Mutating a Minibinder Against a DUF6457 Protein

The target is a DUF6457 domain-containing protein from Actinomycetes.

Target sequence: MSQKHEKSDRDIETAHQWLQTAAAELGVDPGLLRPVIKDLLDLTRDVAHGPSRPAAPLTAFLVGLASGGAIPGGTGQEEAVAVIRERIGRVSGLIRENYGTGAAAEK

Starting binder sequence: SEPRELVEMTEELIRETKNGELDAEEGEQYIAGPKLIKLEFDREVAAAAKAGEGVEEDERLLRIAKAKLKEFEALVAALQ

Modelled complex:
Amino acid sequence: MSQKHEKSDRDIETAHQWLQTAAAELGVDPGLLRPVIKDLLDLTRDVAHGPSRPAAPLTAFLVGLASGGAIPGGTGQEEAVAVIRERIGRVSGLIRENYGTGAAAEK
Amino acid sequence: SEPRELVEMTEELIRETKNGELDAEEGEQYIAGPKLIKLEFDREVAAAAKAGEGVEEDERLLRIAKAKLKEFEALVAALQ
């Protein structure tokens, strides 16, 4: 097994363990991350390509804050994921409207 | 199934990279997510197999996901 692949695998295991630890400290279900990781990555890419690359992590934080306020205690994972995706969709839609095609530049 | 969704997600990332829709920095960021998901599935499937559950299809899909992730990593490395 090459040294490069072993180091990469340990980095991923470290990241997974860190996220479990951070979620436990915050009292958050880390299982919520798995179904929304790609959605969050796509959001940060959209922010970086549209409004601003430095805003990407802060936008992800705003989505988390807004989602947490909209998820009642005792909510199942499926419903929590739906809330998160809805918030992401609203922000992605805003980016498309304001930073999308050249239509806005005609004004 | 979630392992099938992981394969499909990784295939989309490969297509986006080949089409020039991801740059090198974005590709590096996108590698970690699918790997984290696969790690969790590998562990769940291994536990299910030890419990005597039928996991043949999930194991097959995770082998495909591994191959796709290696392909994606190679494509991203080529961008740098």
């Amino acid at each position: 097994m090459s040294q490069k692949h072993e180091k990469s695998d340990r980095d991923i295991e470290t990241a997974h363990q860190w996220l479990q630890t951070a979620a436990a400290e915050l009292g958050v279900d880390p299982g919520l991350l798995r179904p929304v990781i790609k959605d969050l990555l796509d959001l940060t890419r959209d922010v970086a390509h549209g409004p601003s690359r430095p805003a990407a992590p802060l936008t992800a934080f705003l989505v988390g804050l807004a989602s947490g306020g909209a998820i009642p205690g005792g909510t199942g994972q499926e419903e929590a994921v739906a809330v998160i995706r809805e918030r992401i969709g609203r922000v992605s839609g805003l980016i498309r409207e304001n930073y999308g095609t050249g239509a806005a530049a005609e004004k | 199934s979630e392992p099938r969704e992981l394969v499909e997600m990784t295939e989309e990332l490969i297509r986006e990279t080949k089409n020039g829709e991801l740059d090198a920095e974005e590709g590096e960021q996108y590698i970690a997510g699918p790997k984290l998901i696969k790690l969790e599935f590998d562990r769940e499937v291994a536990a299910a197999a030890k419990a005597g559950e039928g996991v043949e299809e999930d194991e097959r899909l995770l082998r495909i996901a591994k191959a796709k992730l290696k392909e994606f990593e190679a494509l991203v490395a080529a961008l740098q």

All structures and binding outcomes here are computed predictions, not measurements.

1. The first design mutates binder Met9 to Gln in helix 1 and Phe41 to Asp in helix 2. Their original contacts are unknown, since the starting binder cannot be placed reliably on the target. For this variant, predicted affinity declines. It too lacks a dependable placement, so contacts cannot explain the result.

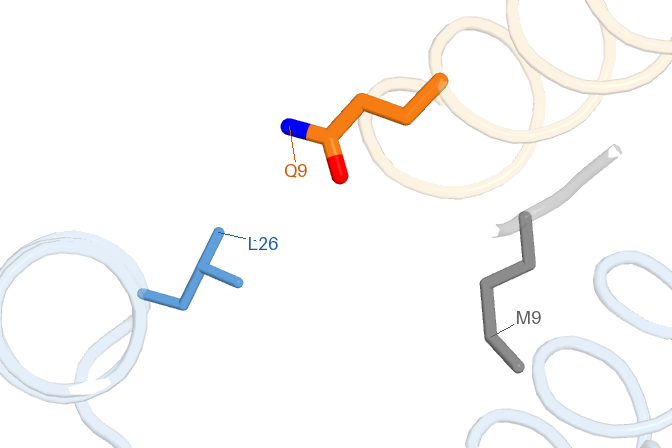
Binder Met9 to Gln near target Leu26, with the old binder overlaid on the new pose and the old side chain gray, the new orange and the target blue. Each close-up shows one of several predicted models, with close polar atoms joined by dashes; a bond that most other predictions lack is treated as absent in the text.

2. Binder Glu26 to His and Lys35 to Ile replace two charged helix 2 residues with no known partners. Against the target, this form is predicted to perform worse than the starting design. Its binding position remains uncertain, and so does the cause.

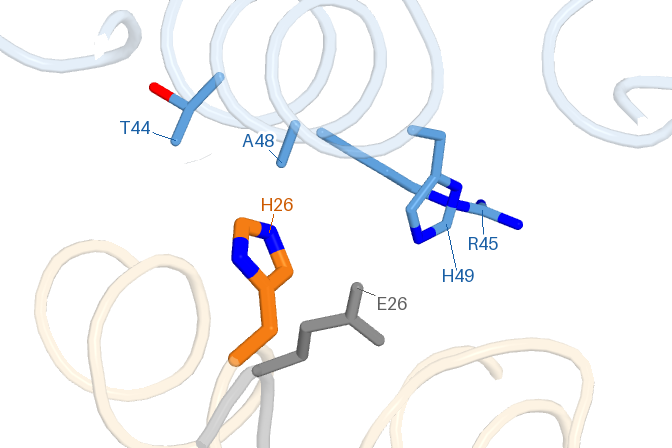
Binder Glu26 to His, overlaid near target Thr44, Arg45, Ala48 and His49.

3. Binder Leu39 to Gln in helix 2 accompanies Glu73 to His in helix 3, again at sites without established contacts. The variant's affinity is estimated to be lower than that of the starting design. No trustworthy interface emerges to suggest why.

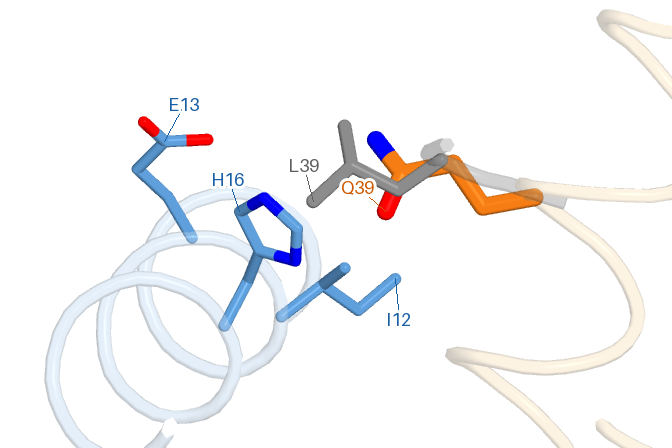
Binder Leu39 to Gln near target Ile12, Glu13 and His16.

4. Binder Leu22 to Asp adds a charge to the loop after helix 1, while Glu40 to Asp shortens an acid in helix 2. Neither old residue has known partners. The calculations indicate that the pair disfavors complex formation, and the binder's placement stays unresolved.

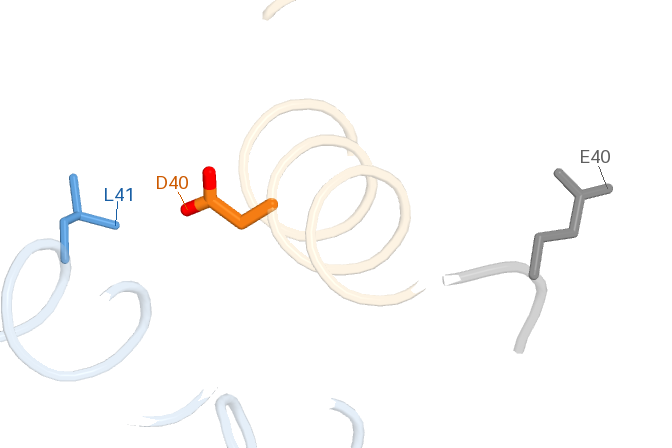
Binder Glu40 to Asp, overlaid near target Leu41.

5. Binder Leu22 to Asp now comes with Glu40 to Gln, which keeps that side chain's length but removes its charge. Placed in the starting design, these mutations shift predicted binding unfavorably. Again there are no reliable contacts to interpret.

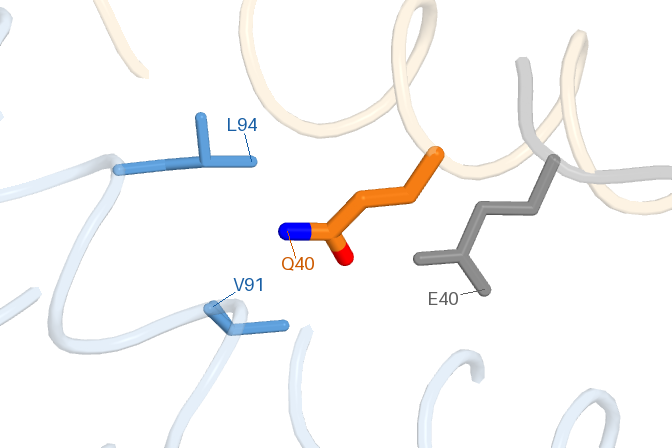
Binder Glu40 to Gln, overlaid near target Val91 and Leu94.

6. Binder Leu22 to Met keeps the loop site hydrophobic, and Glu26 to Asp shortens a helix 2 acid, both at positions with undefined contacts. For this variant, predicted affinity improves greatly, and both mutations are carried forward. The complex is now well defined: Asp26 forms salt bridges with target Arg45 and Arg53, hydrogen-bonds to target His49, and rests against Arg45 and His49. Met22 only grazes Arg45. The shorter acid may fit this basic patch better, though the two effects cannot be separated.

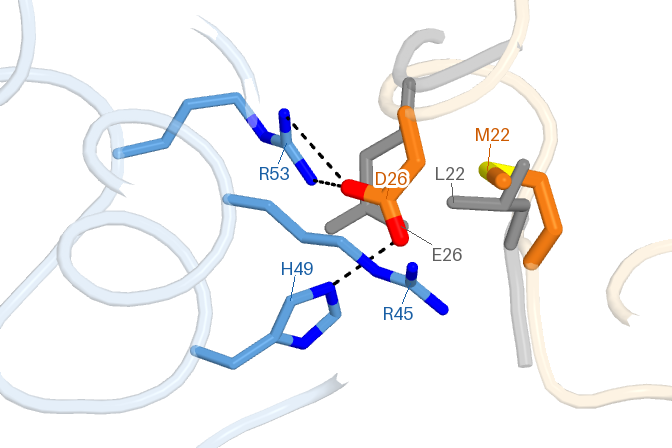
Binder Glu26 to Asp and Leu22 to Met near target Arg45, His49 and Arg53.

7. The next mutations are binder Glu16 to Gln and Glu40 to Asp. Glu16, in helix 1, forms a salt bridge with target Arg45, while Glu40 lies against target His16 and Arg34, making a hydrogen bond and a salt bridge respectively. This form is predicted to perform worse than the best design so far. Gln16 hydrogen-bonds to Arg45, and Asp40 keeps the His16 bond and Arg34 packing, but both bridges vanish, as does one from binder Lys35 to target Asp9. Weaker charge pairing is a plausible cause.

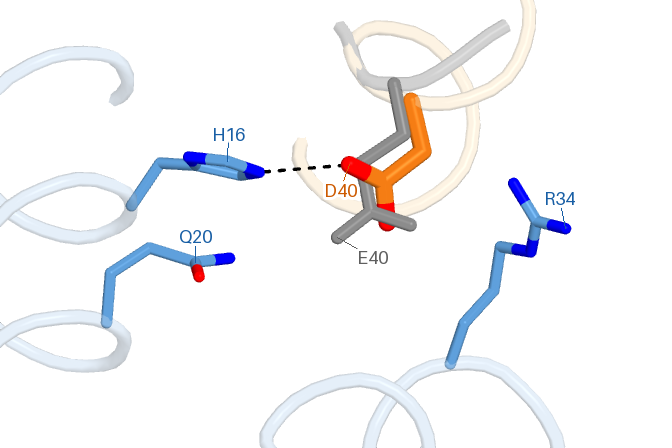
Binder Glu40 to Asp near target His16, Gln20 and Arg34.

8. Binder Gly33 to Ser and Glu44 to Tyr both lie in helix 2, where Gly33 brushes target Ile37 and Leu41, and Glu44 forms a salt bridge with target Arg34. Affinity is estimated to be far lower than that of the best design so far. Ser33 nestles against target Ile37, but Tyr44 finds no lasting partner, and binder Gln29 loses its hydrogen bond to target Arg53. The lost polar contacts may outweigh the added packing.

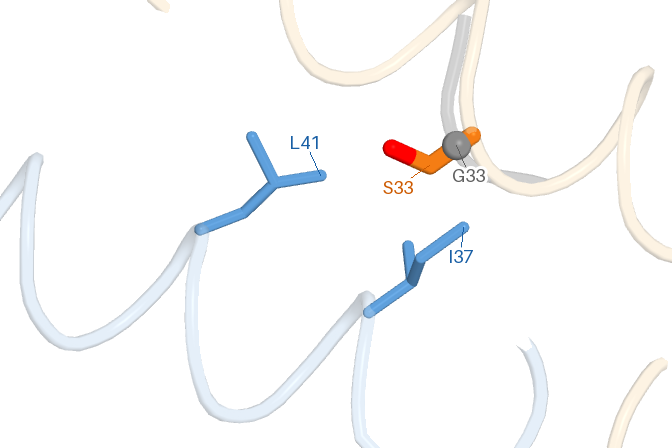
Binder Gly33 to Ser near target Ile37 and Leu41.

9. Binder Asp26 to Gln and Glu44 to Gln neutralize two acids, the first paired with target Arg45 and Arg53, the second with target Arg34. The calculations indicate that this strongly disfavors complex formation. The binder no longer has a reliable placement, perhaps because amides cannot replace the salt bridges at either end of the helix 2 contact surface.

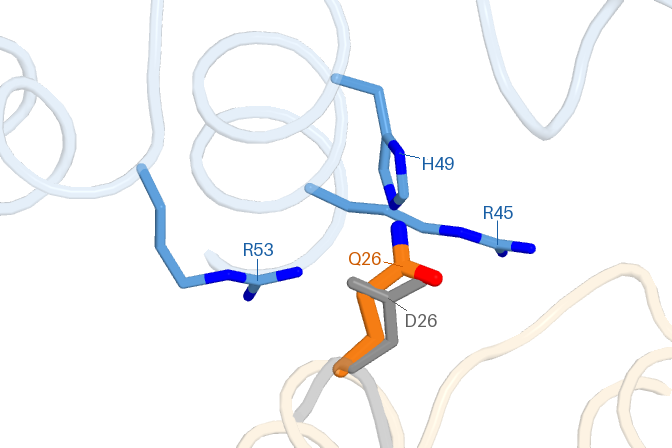
Binder Asp26 to Gln, laid onto the earlier pose near target Arg45, His49 and Arg53.

10. Binder Glu2 to Gln, near the amino terminus, and Glu25 to Phe, in helix 2, replace acids that pair with target Arg34 and Arg53 respectively. Placed in the best design so far, they shift predicted binding very unfavorably. Gln2 makes no persistent contact, and Phe25 retains only packing against Arg53. Binder Glu21 and Asp26 also lose polar links to target Arg45, and binder Gln29 its bond to Arg53. Aromatic packing seems a poor substitute for charge here.

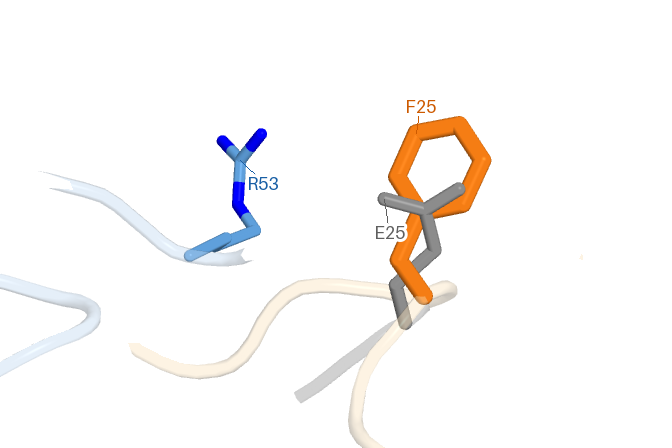
Binder Glu25 to Phe, overlaid near target Arg53.

11. Binder Asp26 to Ser is combined with Ala32 to Phe in helix 2. Asp26 engages the target's basic patch, whereas Ala32 just reaches target Ile12. For this variant, predicted affinity declines sharply. Phe32 lies against target Ile12 and Ala15, but binder Leu36 loses its Ile12 packing. Ser26 merely rests on target Arg45, and binder Asp23 and Gln29 lose their bonds to target Arg53. The ring probably trades one hydrophobic contact for another while the polar network weakens.

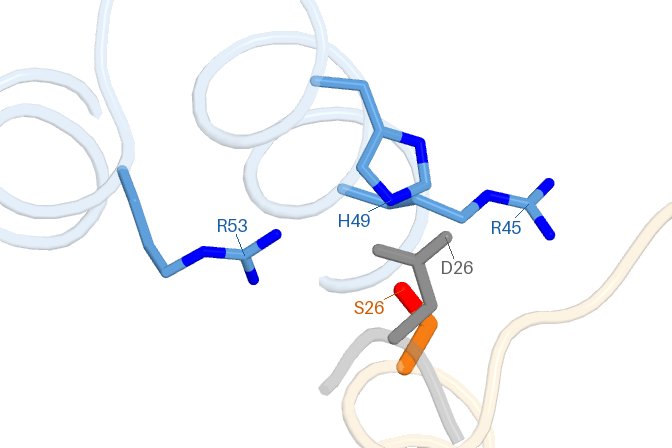
Binder Asp26 to Ser near target Arg45, His49 and Arg53.

12. Binder Asp23 to Leu, in the loop, and Glu44 to Gln replace the salt-bridge partners of target Arg53 and Arg34. This form is predicted to perform far worse than the best design so far. Its position on the target becomes uncertain, plausibly because two charge anchors are gone.

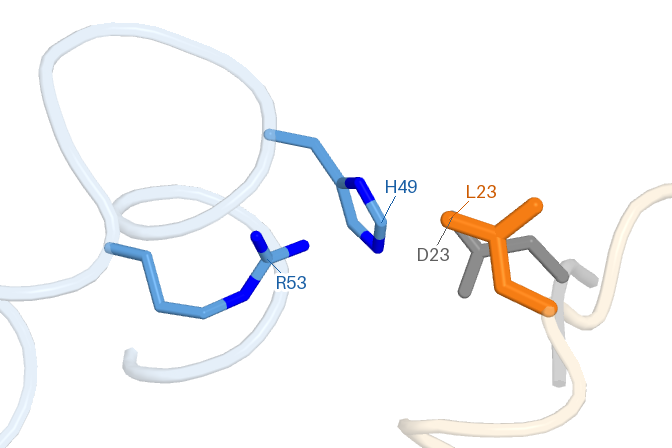
Binder Asp23 to Leu near target His49 and Arg53.

13. Binder Ala32 to Tyr and Ile37 to Tyr put two large rings on helix 2. Ala32 skims target Ile12, and binder Ile37 sits against target Arg34 and Ile37. Affinity is estimated to be far lower than that of the best design so far. No dependable complex emerges, so crowding is only a possible explanation.

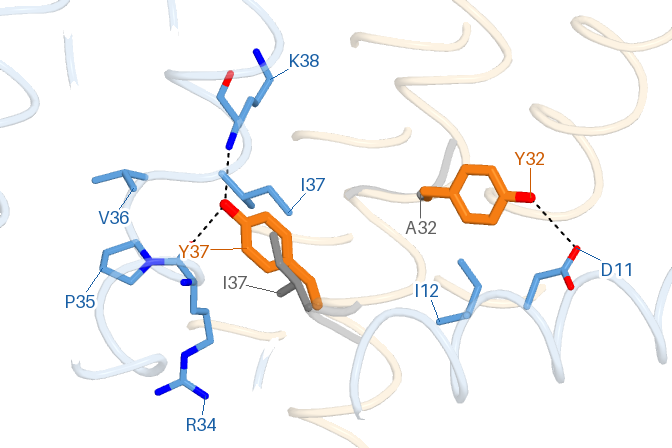
Binder Ile37 to Tyr and Ala32 to Tyr near target Ile12, Arg34, Ile37 and Lys38.

14. Binder Gln29 to Tyr and Ala32 to Leu enlarge two helix 2 residues, one hydrogen-bonded to target Arg53 and one lightly touching target Ile12. The calculations indicate that the pair strongly disfavors complex formation. The binding arrangement is again unresolved. Position 32 may have little room, although every larger residue tried there comes with a second mutation.

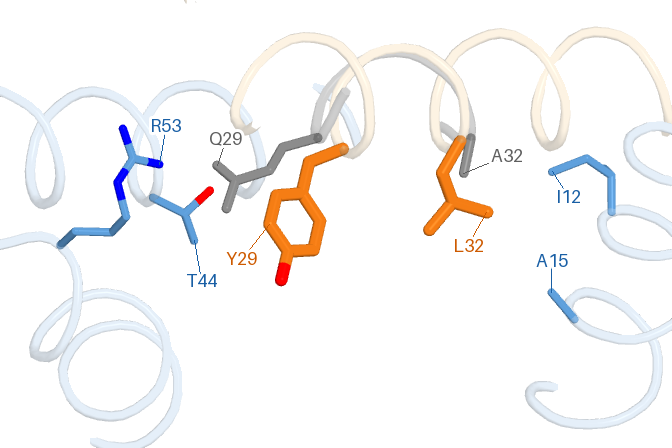
Binder Gln29 to Tyr and Ala32 to Leu near target Ile12, Ala15, Thr44 and Arg53.

15. Binder Pro34 to Ile joins Glu40 to Asp in helix 2. Pro34 grazes target Leu41, and Glu40 bonds with target His16 and Arg34. Placed in the best design so far, these mutations shift predicted binding very favorably, and both are carried forward. Asp40 keeps the His16 hydrogen bond and Arg34 salt bridge, Ile34 has no persistent target contact, and binder Gln29 loses its bond to target Arg53. Contacts therefore do not explain the gain. Removing proline may steady the helix, since Asp40 accompanies declines in designs 4 and 7, but neither mutation is tested alone.

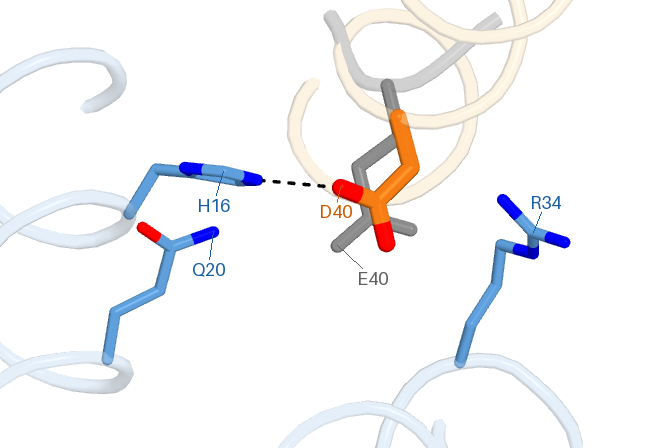
Binder Glu40 to Asp near target His16, Gln20 and Arg34.

16. Binder Asp26 to Tyr comes with Leu36 to Ile in helix 2. Asp26 bonds with target Arg45, His49 and Arg53, while Leu36 fits against target Ile12, Ala15 and His16. For this variant, predicted affinity declines steeply. Tyr26 lies on target Thr44, Arg45 and Ala48 without the polar bonds, Ile36 makes only glancing contacts, and binder Glu25 loses its Arg53 packing. Lost charge and a poorer hydrophobic fit may both contribute.

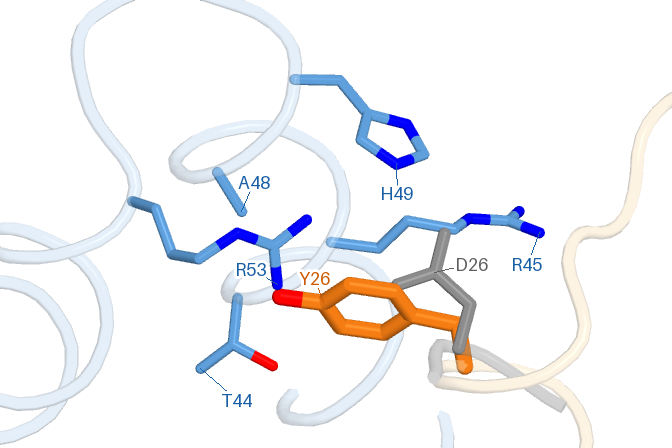
Binder Asp26 to Tyr near target Thr44, Arg45, Ala48, His49 and Arg53.

17. Binder Asp26 to Glu lengthens the acid at the basic patch, and Leu39 to Ala trims a residue resting on target Glu13 and His16. This form is predicted to perform far worse than the best design so far. Glu26 still engages target Arg45 and His49 but not Arg53, and Ala39 has no lasting contact. Binder Arg43 gains packing on His16, while binder Asp40 loses its bond there and binder Leu36 its packing on target Ala15. Both acid length and hydrophobic bulk may matter.

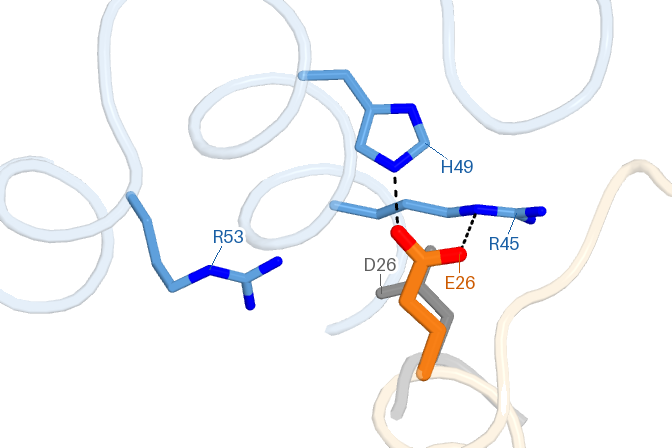
Binder Asp26 to Glu near target Arg45, His49 and Arg53.

The best design overall is design 15, carrying Leu22 to Met, Glu26 to Asp, Pro34 to Ile and Glu40 to Asp. It is predicted to bind far better than the starting binder, through a confidently modelled interface.

Final binder sequence: SEPRELVEMTEELIRETKNGEMDAEDGEQYIAGIKLIKLDFDREVAAAAKAGEGVEEDERLLRIAKAKLKEFEALVAALQ

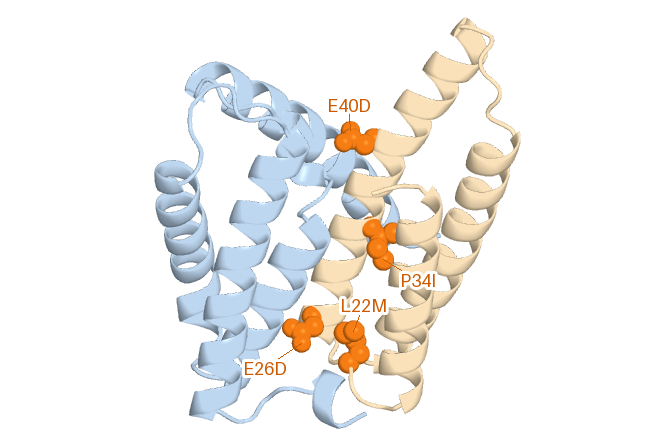
The final complex, with the target pale blue, the binder pale orange and the mutated side chains as orange spheres.

The predictions favor a binder that offers acids on either side of a hydrophobic center. On one side, binder Glu16, Asp23, Glu25 and Asp26 meet target Arg45 and Arg53, with the short Asp26 bridging both and bonding to target His49. On the other, binder Asp40 and Glu44 pair with target Arg34, and Asp40 and Arg43 hydrogen-bond to target His16. Between them, binder Leu36 and Leu39 cover the target surface around Ile12 and His16, and binder Ile37 meets target Arg34 and Ile37. Binder Tyr30 and Lys35 add polar links to target Asp42 and Asp9 respectively.

The favored binder also has methionine at position 22 and isoleucine in place of proline at 34. The predictions argue against neutralizing the interface acids, replacing Asp26, adding bulk at positions 32 and 37, or reshaping the two central leucines. Because all mutations come in pairs, each single-position preference remains an inference.